# Replacements in an antibody Fv modelled against NAD kinase

Target, NAD kinase (nadK) of Syntrophomonas wolfei subsp. wolfei: MKIILVNNRFKENTEKKAQEIAGQLSALNVEVIIDNGLDEPYAGTVDFIMVLGGDGTMLRAARRYGQRAIPVLGVNMGTVGFLSNIEINELAEYLPLILREEYSLEARMMLEVAVFQQQSLLTRVFCLNELLLRSNSPRMLSFALEISGQKLEPYRGDGLIVSTTTGSTAYSLSAGGPIADPQLDAFIVTPVASHIINKRPLVVSPEREISLHLLEEREAIIGIDGQIKMDFGAENRVLIKRAPHPLLMVNLKAKPFFTSIDRSLQRQ

Starting Fv, numbered sequentially along each chain: VH: QVQLVESGGGVVQPGRSLRLSCTASGFTFSNFGVHWVRQAPGKGLEWVAAISYEGSNKYYAESVKGRFTISRDNSKNILFLQMDSLRLEDTAVYYCAKDQLWFGRSSYGMDVWGQGTLVTFSS VL: DIQMTQSPSSVSASVGDRVTITCRASQGISSWLAWYQQKPGKAPKLLIYAARSLQSGVPSRFSGSGSGSDFTLTISSLQPEDFATYYCQQANSYPLTFGGGTKVEHK

A model of the two together, with the target as the first chain:
Amino acid sequence: MKIILVNNRFKENTEKKAQEIAGQLSALNVEVIIDNGLDEPYAGTVDFIMVLGGDGTMLRAARRYGQRAIPVLGVNMGTVGFLSNIEINELAEYLPLILREEYSLEARMMLEVAVFQQQSLLTRVFCLNELLLRSNSPRMLSFALEISGQKLEPYRGDGLIVSTTTGSTAYSLSAGGPIADPQLDAFIVTPVASHIINKRPLVVSPEREISLHLLEEREAIIGIDGQIKMDFGAENRVLIKRAPHPLLMVNLKAKPFFTSIDRSLQRQ
Amino acid sequence: QVQLVESGGGVVQPGRSLRLSCTASGFTFSNFGVHWVRQAPGKGLEWVAAISYEGSNKYYAESVKGRFTISRDNSKNILFLQMDSLRLEDTAVYYCAKDQLWFGRSSYGMDVWGQGTLVTFSS
Amino acid sequence: DIQMTQSPSSVSASVGDRVTITCRASQGISSWLAWYQQKPGKAPKLLIYAARSLQSGVPSRFSGSGSGSDFTLTISSLQPEDFATYYCQQANSYPLTFGGGTKVEHK
């Protein structure tokens, strides 16, 4: 059995704990690959991914590995979020179940984001929470949103968020979007400080294609999961689809989403 | 340079068929929707048909629906218009035109046009 | 089909004049309107898209305005090369439709 152990190198406690867990797994004849974010994603075959840390570490793991159909377990290291399933002090209890593959999987929709410069693909990324388009100056953006060939009235304002239902509790929520059940597949399209009175958040079928481009030359930024940023201008376009594969989240311990909302949001 | 060149126009008899071609160069043809637009002598512009960048969506003016078929070959950078059951009112210069936005499924304006090919009738 | 009514059908003007051309859609088309210029024997040239966005390489004396169903193309100071026929075109929905054209000719 081969496992990737994902941690955040900038948190010393997670690095030491990752080495301890790797040692315990090696003693059980489990091969461990540590991914602390410094190196390229491991390209070889693996059976399981264990994420040590909060939602931010899970987001990085999802971007790196989420399209590979590998079970991913979130292990909380002290601060409860939306994406962890068990606590670090419970790992020893659940480790036999992990090794025997006695767990269920919950599918979480991801976005496939393709960014173009003129006619050329600049980058393709997959993300778990959201794409953010925002102004990078005091001036408003004027931009076009198209949903499956259907052009909406042009947007004017600070920007736009396209999120998954998992991302509904992230930036989309702060911008006025709804909390969505993460078991649903949908896009949530949330305007950011719109000057157009009738621009409300939209809930959109995951079968739709979404595109964005600027209608005027302005300095803008594309943000991905709040962790990747890239410049965006009048010669760029972004296309957004449901990713080919969902993130497969491991469920070892029941974690009721609706009764835990307030506790999880306190971390925001 | 970015270029569209139409061919296949000529003199035909009513009720016959004709196939127009448009060859694209200087840009990635498969990234763009493309259109046929016609102009009768001394008259205004009339949109005829469009096809999406991947070829899956086809649209027609009511005046040609059922008689004309738009298609594309992205491997050869060619747009086609098959015109069947031709009528005297189909007399026009036929232009091909590229839509300006890559990977768009709707129109944002036609930024590159060919010089056109003339379709006329003999008695 | 969305009908596009363009007026006037012709304008006699002199170099330096301000020229205004209007276009009305039979139903709302948001801001999805394009303007083209055509000279005799030539293909049309895109001037403006999305009602007000100036195409690259088009002189700034051309401007577009309007939304919904009423749109205007303005040439702020007519130049000798601007004598041509101008067409509006709705790009809101298929089938696409053009206005009847406005010929701007030398007085």

The target site comprised strand residues, including Phe116, Ala144, Glu146, His213 and Arg237, and loops carrying Gln118, Gln119, Ser148 through Pro154, and Leu215. All structures were predicted, and every binding outcome was computed from their interfaces rather than measured. Each mutant was compared with the baseline, the best design up to that point.

## Heavy-chain Phe103 to Trp, Gly104 to Glu, Tyr108 to Leu; light-chain Ser53 to Phe

These replacements in CDR-H3 and CDR-L2 left predicted affinity equally poor. Neither the starting Fv nor the mutant could be placed reliably on the target, so no contacts could be interpreted.

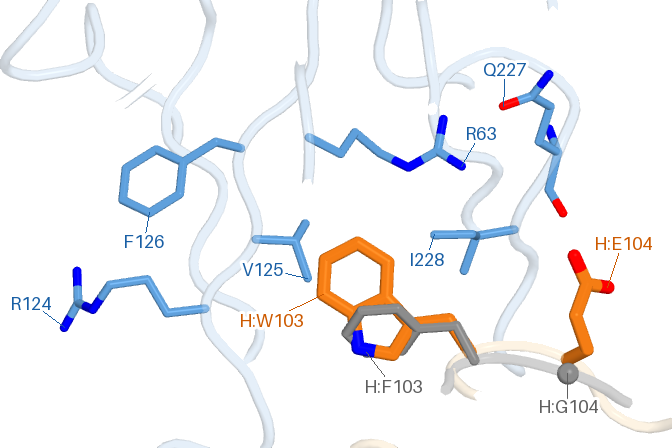
Heavy-chain Phe103 to Trp and Gly104 to Glu (old side chains gray, new orange) with target Arg124, Phe126 and Ile228 (blue), the old binder overlaid on the new pose. The close-ups each come from a single predicted structure, whose polar contacts are dashed; the text counts only contacts that most of the models share.

## Heavy-chain Asn31 to Glu, Trp102 to Gln, Ser107 to Gln; light-chain Ser31 to Tyr

Predicted affinity stayed just as low with this set, spread across CDR-H1, CDR-H3 and CDR-L1. The binding mode remained uncertain, and the starting Fv was retained.

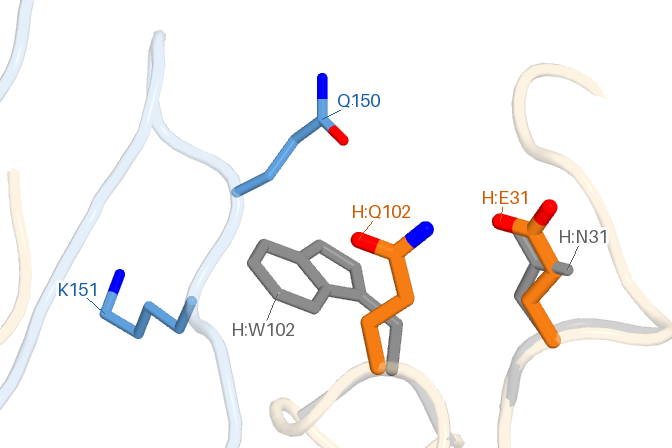
Heavy-chain Trp102 to Gln and Asn31 to Glu with target Gln150 and Lys151, the old binder overlaid on the new pose.

## Heavy-chain Val34 to Met, Gln100 to His, Gly104 to Ser, Tyr108 to Trp; light-chain Ser53 to Thr

Predicted affinity increased greatly, and this mutant became the baseline. A defined pose emerged in which heavy-chain Ser104 hydrogen-bonded to target Glu146, while heavy-chain Trp108 lay against target Ala144, Glu146, Lys151 and His213. Light-chain Thr53 hydrogen-bonded to the backbone of target Leu215. Heavy-chain Met34 and His100 made no persistent contact.

Serine offers a carboxylate the hydroxyl donor that glycine lacks, which may have helped, but no single replacement could be credited.

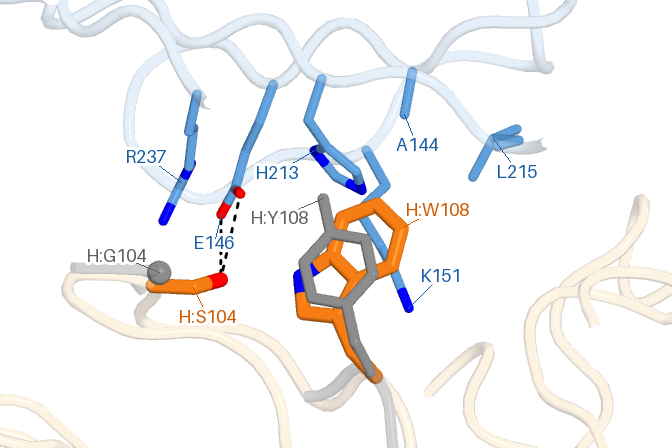
Heavy-chain Tyr108 to Trp and Gly104 to Ser with target Ala144, Glu146, Lys151 and His213.

## Heavy-chain Ser106 to Asn

Changing Ser106 to Asn in CDR-H3 caused a large decrease in predicted affinity. The serine had hydrogen-bonded to target Glu146 and rested against target Lys151, whereas the mutant had no dependable pose. Asparagine is also polar, so its greater size or different bonding geometry was probably responsible.

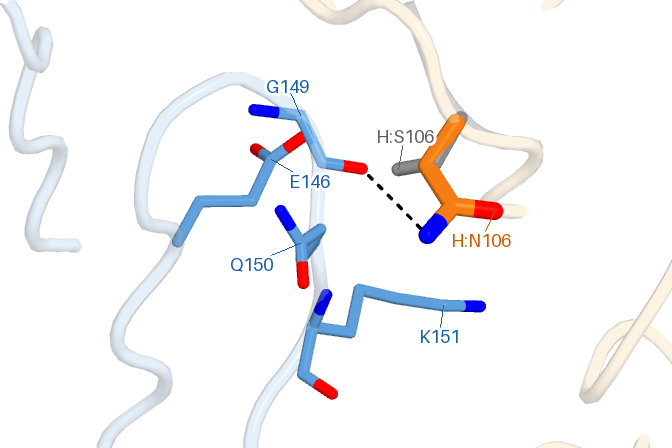
Heavy-chain Ser106 to Asn with target Glu146, Gly149 and Lys151.

## Heavy-chain Ser104 to Glu; light-chain Thr53 to Met

The pair sharply decreased predicted affinity and left the pose unresolved. It removed the small hydroxyl residues that had bonded to target Glu146 and the Leu215 backbone, respectively. Glutamate might have repelled Glu146, and the methionine side chain cannot donate a hydrogen bond, but these effects were not separated.

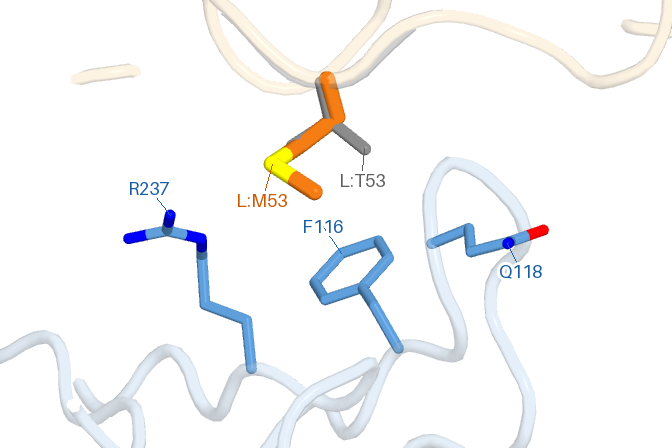
Light-chain Thr53 to Met with target Phe116, Gln118 and Arg237, the old binder overlaid on the new pose.

## Heavy-chain Ser56 to Arg, Trp108 to Tyr

A slight increase in predicted affinity made this mutant the baseline. Heavy-chain Arg56, in CDR-H2, had no stable target partner. The restored heavy-chain Tyr108 no longer reached target Ala144 but still covered Glu146, Lys151 and His213, and added a hydrogen bond to Glu146. Tryptophan was therefore not required for the pose.

Elsewhere, heavy-chain Ser106 switched its hydrogen bond from target Glu146 to Lys151, heavy-chain Asn31 bonded to target Gln119, and light-chain Ser30 met target Glu153.

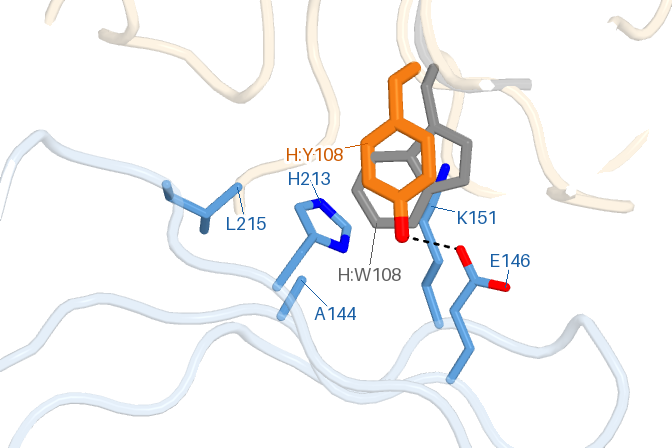
Heavy-chain Trp108 to Tyr with target Ala144, Glu146, Lys151 and His213.

## Heavy-chain Asn31 to Tyr, Phe103 to His; light-chain Trp32 to Asp

Predicted affinity decreased steeply, and no reliable pose remained. Heavy-chain Asn31 had bonded to target Gln119, and heavy-chain Phe103 had contacted target Phe116 and Gln119. Light-chain Trp32 had spanned target Lys151, Pro154 and Leu215 while bonding to the Leu152 backbone. Exchanging that broad ring for a small acid was plausibly costly, although the other replacements may have contributed.

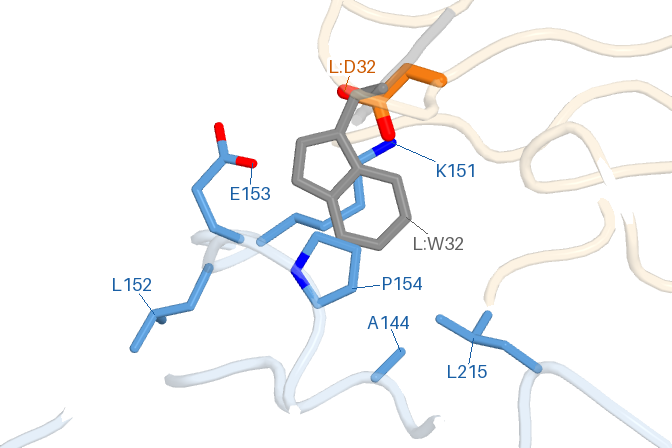
Light-chain Trp32 to Asp with target Lys151, Leu152, Pro154 and Leu215.

## Light-chain Ser30 to Arg

With Ser30 to Arg in CDR-L1, predicted affinity was essentially unchanged, and the baseline stood. Arginine preserved the contact with target Glu153 and added a hydrogen bond to the target Lys151 backbone. The cost of immobilizing a long, flexible side chain may have offset that bond.

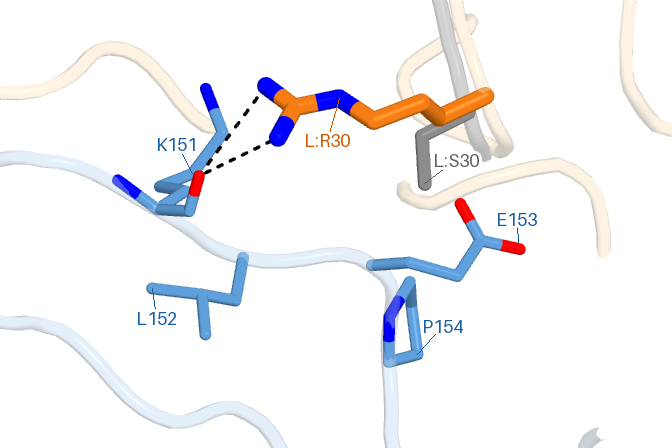
Light-chain Ser30 to Arg with target Lys151 and Glu153.

## Heavy-chain Gly55 to Ala, Arg56 to Ser, Leu101 to Ile

This combination made little difference to predicted affinity and was not kept. Heavy-chain positions 55 and 56 lacked lasting contacts before and after. Heavy-chain Ile101 retained leucine's packing against target His213 but not Arg237. Other shifts may have cancelled out: for example, the heavy-chain Phe103 backbone gained a hydrogen bond to target Arg237, while light-chain Trp32 lost its bond to target Leu152.

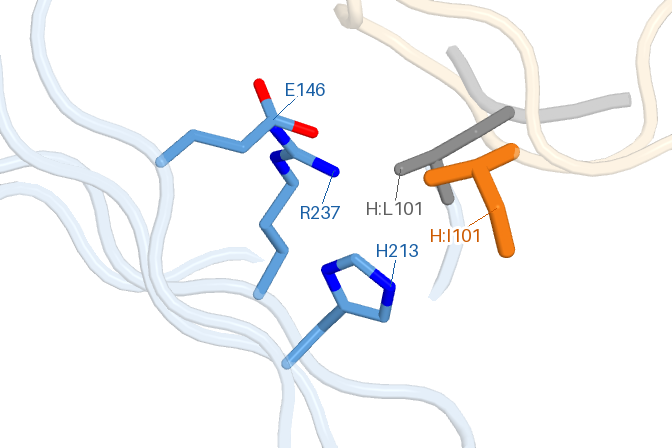
Heavy-chain Leu101 to Ile with target Glu146, His213 and Arg237.

## Heavy-chain Arg56 to Ser; light-chain Ser30 to Arg, Ser93 to Asp

Together these replacements increased predicted affinity, and all were carried forward. Light-chain Arg30 again bonded to the target Lys151 backbone. This time its neighbor Ser31 also gained backbone and side-chain hydrogen bonds to target Glu153, and light-chain Ala50 settled against target Leu215.

Neither heavy-chain Ser56 nor light-chain Asp93, in CDR-L3, engaged the target steadily. Because light-chain Arg30 alone had been neutral, an indirect contribution from Asp93 was plausible, though never isolated.

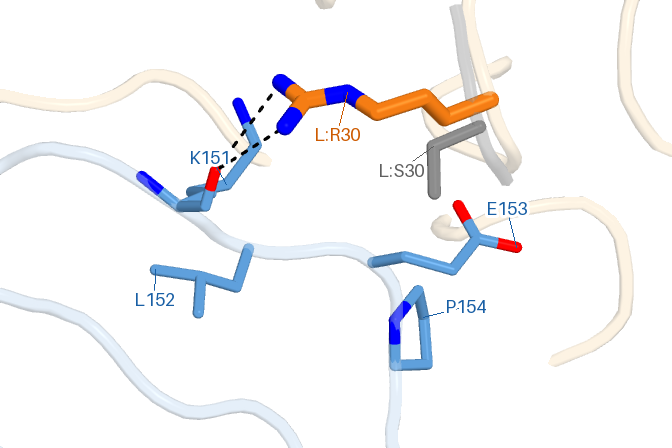
Light-chain Ser30 to Arg with target Lys151 through Pro154.

## Heavy-chain Asn31 to Gln, Phe103 to Ile, Tyr108 to Lys

A large decrease in predicted affinity followed, and the Fv could no longer be positioned with confidence. Heavy-chain Asn31 had bonded to target Gln119, while heavy-chain Phe103 had lain against target Phe116, and Tyr108 against target Glu146, Lys151 and His213. Losing these aromatic rings may have outweighed any attraction between the new lysine and Glu146.

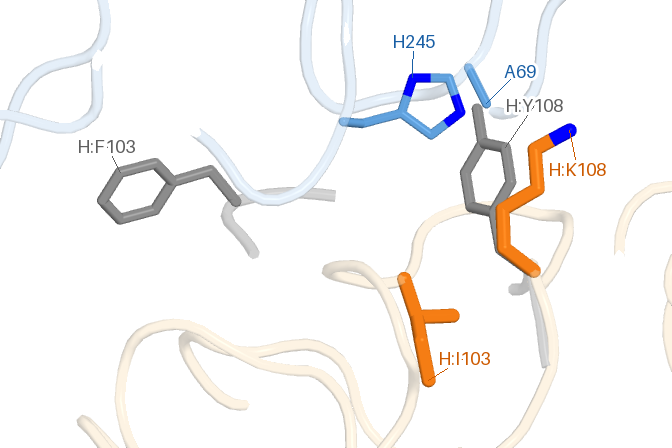
Heavy-chain Tyr108 to Lys and Phe103 to Ile with target Ala69 and His245, the old binder overlaid on the new pose.

## Heavy-chain Ser30 to Tyr; light-chain Arg30 to Ser, Asp93 to Ser

Predicted affinity decreased, and the mutant was set aside. Heavy-chain Tyr30, like the serine before it, found no regular partner. Light-chain position 30 lost its bond to the target Lys151 backbone, light-chain Ser31 its bonds to target Glu153, and light-chain Ala50 its contact with target Leu215. New heavy-chain packing against target Gln119 and Glu235 apparently did not compensate.

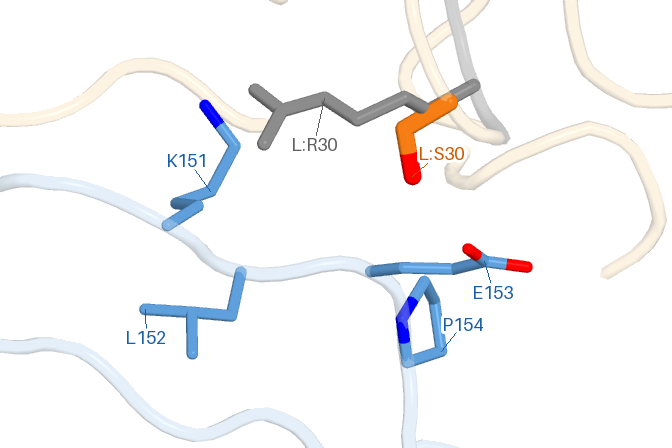
Light-chain Arg30 to Ser with target Lys151 and Glu153.

## Heavy-chain Thr28 to Ser, Ser106 to Asp, Tyr108 to Glu

These replacements greatly decreased predicted affinity. Heavy-chain position 28 lost only a glancing contact with target Gln119, and heavy-chain Asp106 gained a salt bridge with target Lys151. Heavy-chain Glu108 bonded to target His213 but gave up tyrosine's packing and placed negative charge beside target Glu146. That repulsion and the missing ring probably outweighed the salt bridge. Heavy-chain Asn31, Leu101 and Trp102 also lost contacts.

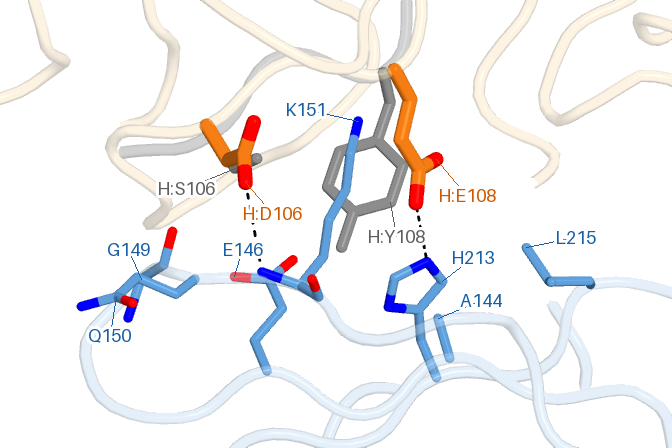
Heavy-chain Tyr108 to Glu and Ser106 to Asp with target Glu146, Lys151 and His213.

## Heavy-chain Arg105 to His; light-chain Arg30 to Ser, Asp93 to Ser

This mutant showed a decrease in predicted affinity. Heavy-chain position 105 only grazed the target with either side chain. The light chain again lost hydrogen bonds to target Lys151 and Glu153, and packing between its Ala50 and target Leu215. The same losses alongside a different heavy-chain replacement implicated the paired light-chain reversions.

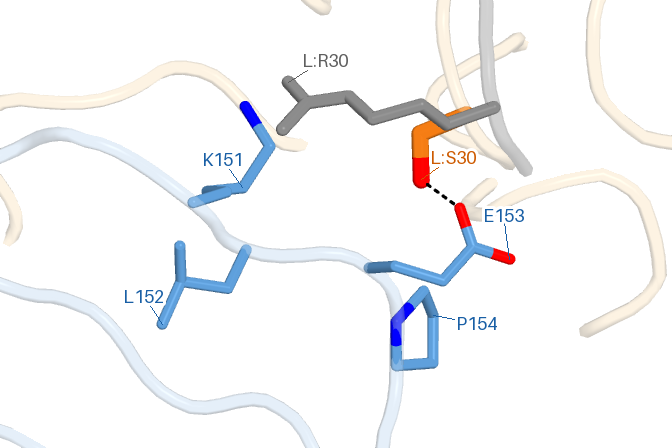
Light-chain Arg30 to Ser with target Lys151 through Pro154.

## Heavy-chain Glu54 to Arg, Lys58 to Glu, Leu101 to Ile

Predicted affinity increased slightly, and the replacements were kept. Neither charge reversal in CDR-H2 produced a persistent contact. Heavy-chain position 101 moved its packing from target Arg237 to His213. Heavy-chain Arg105 now bonded to the target Ser148 backbone and lay against Gly149, and heavy-chain Tyr108 reached target Ala144. Ile101 had earlier appeared in a neutral mutant, so the source of the gain remained unclear.

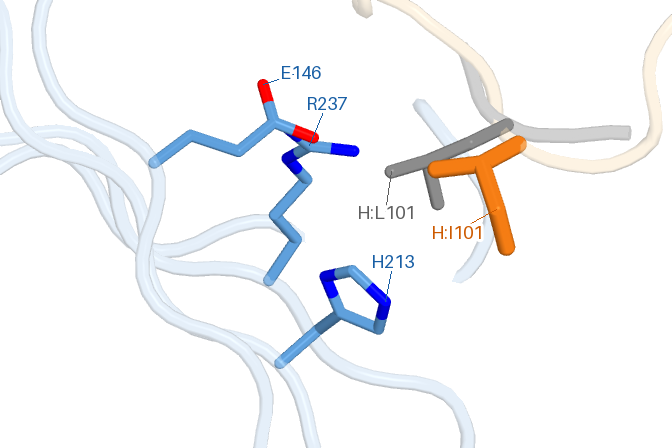
Heavy-chain Leu101 to Ile with target Glu146, His213 and Arg237.

## The resulting design and the target's preferences

The last mutant was the best overall, with predicted affinity far above the start and an interface modelled with moderate confidence. It carried heavy-chain Val34 to Met, Glu54 to Arg, Lys58 to Glu, Gln100 to His, Leu101 to Ile and Gly104 to Ser, with light-chain Ser30 to Arg, Ser53 to Thr and Ser93 to Asp.

Final Fv: VH: QVQLVESGGGVVQPGRSLRLSCTASGFTFSNFGMHWVRQAPGKGLEWVAAISYRGSNEYYAESVKGRFTISRDNSKNILFLQMDSLRLEDTAVYYCAKDHIWFSRSSYGMDVWGQGTLVTFSS VL: DIQMTQSPSSVSASVGDRVTITCRASQGIRSWLAWYQQKPGKAPKLLIYAARTLQSGVPSRFSGSGSGSDFTLTISSLQPEDFATYYCQQANDYPLTFGGGTKVEHK

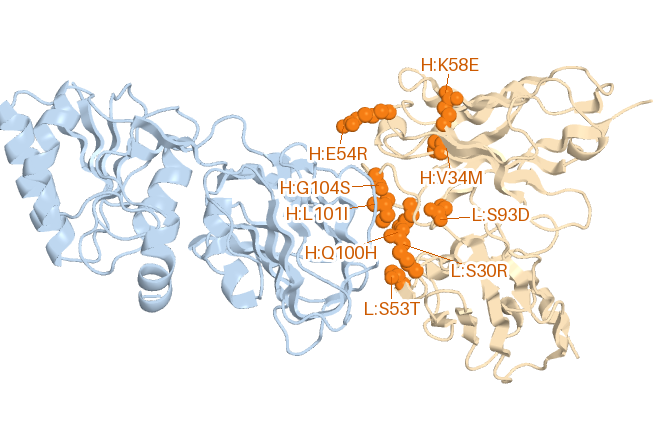
The final complex, with the target pale blue, the binder pale orange and side chains differing from the start as orange spheres.

In the heavy chain, the predictions favored small hydroxyl residues at 104 and 106, near target Glu146 and Lys151, and tyrosine or tryptophan at 108, covering those residues and His213. Heavy-chain Trp102 and Phe103 extended aromatic packing toward target Phe116, Gln118, Gln119 and Arg237, while heavy-chain position 101 accepted leucine or isoleucine.

In the light chain, they favored Trp32 across the target loop from Lys151 to Pro154, Thr53 at the target Leu215 backbone, and Arg30 combined with Asp93, a pairing that accompanied hydrogen bonds from light-chain Ser31 to target Glu153.

The predictions disfavored asparagine at heavy-chain position 106. On evidence from combined replacements only, they also disfavored acids facing target Glu146, either charge at heavy-chain position 108, and loss of the interface aromatics.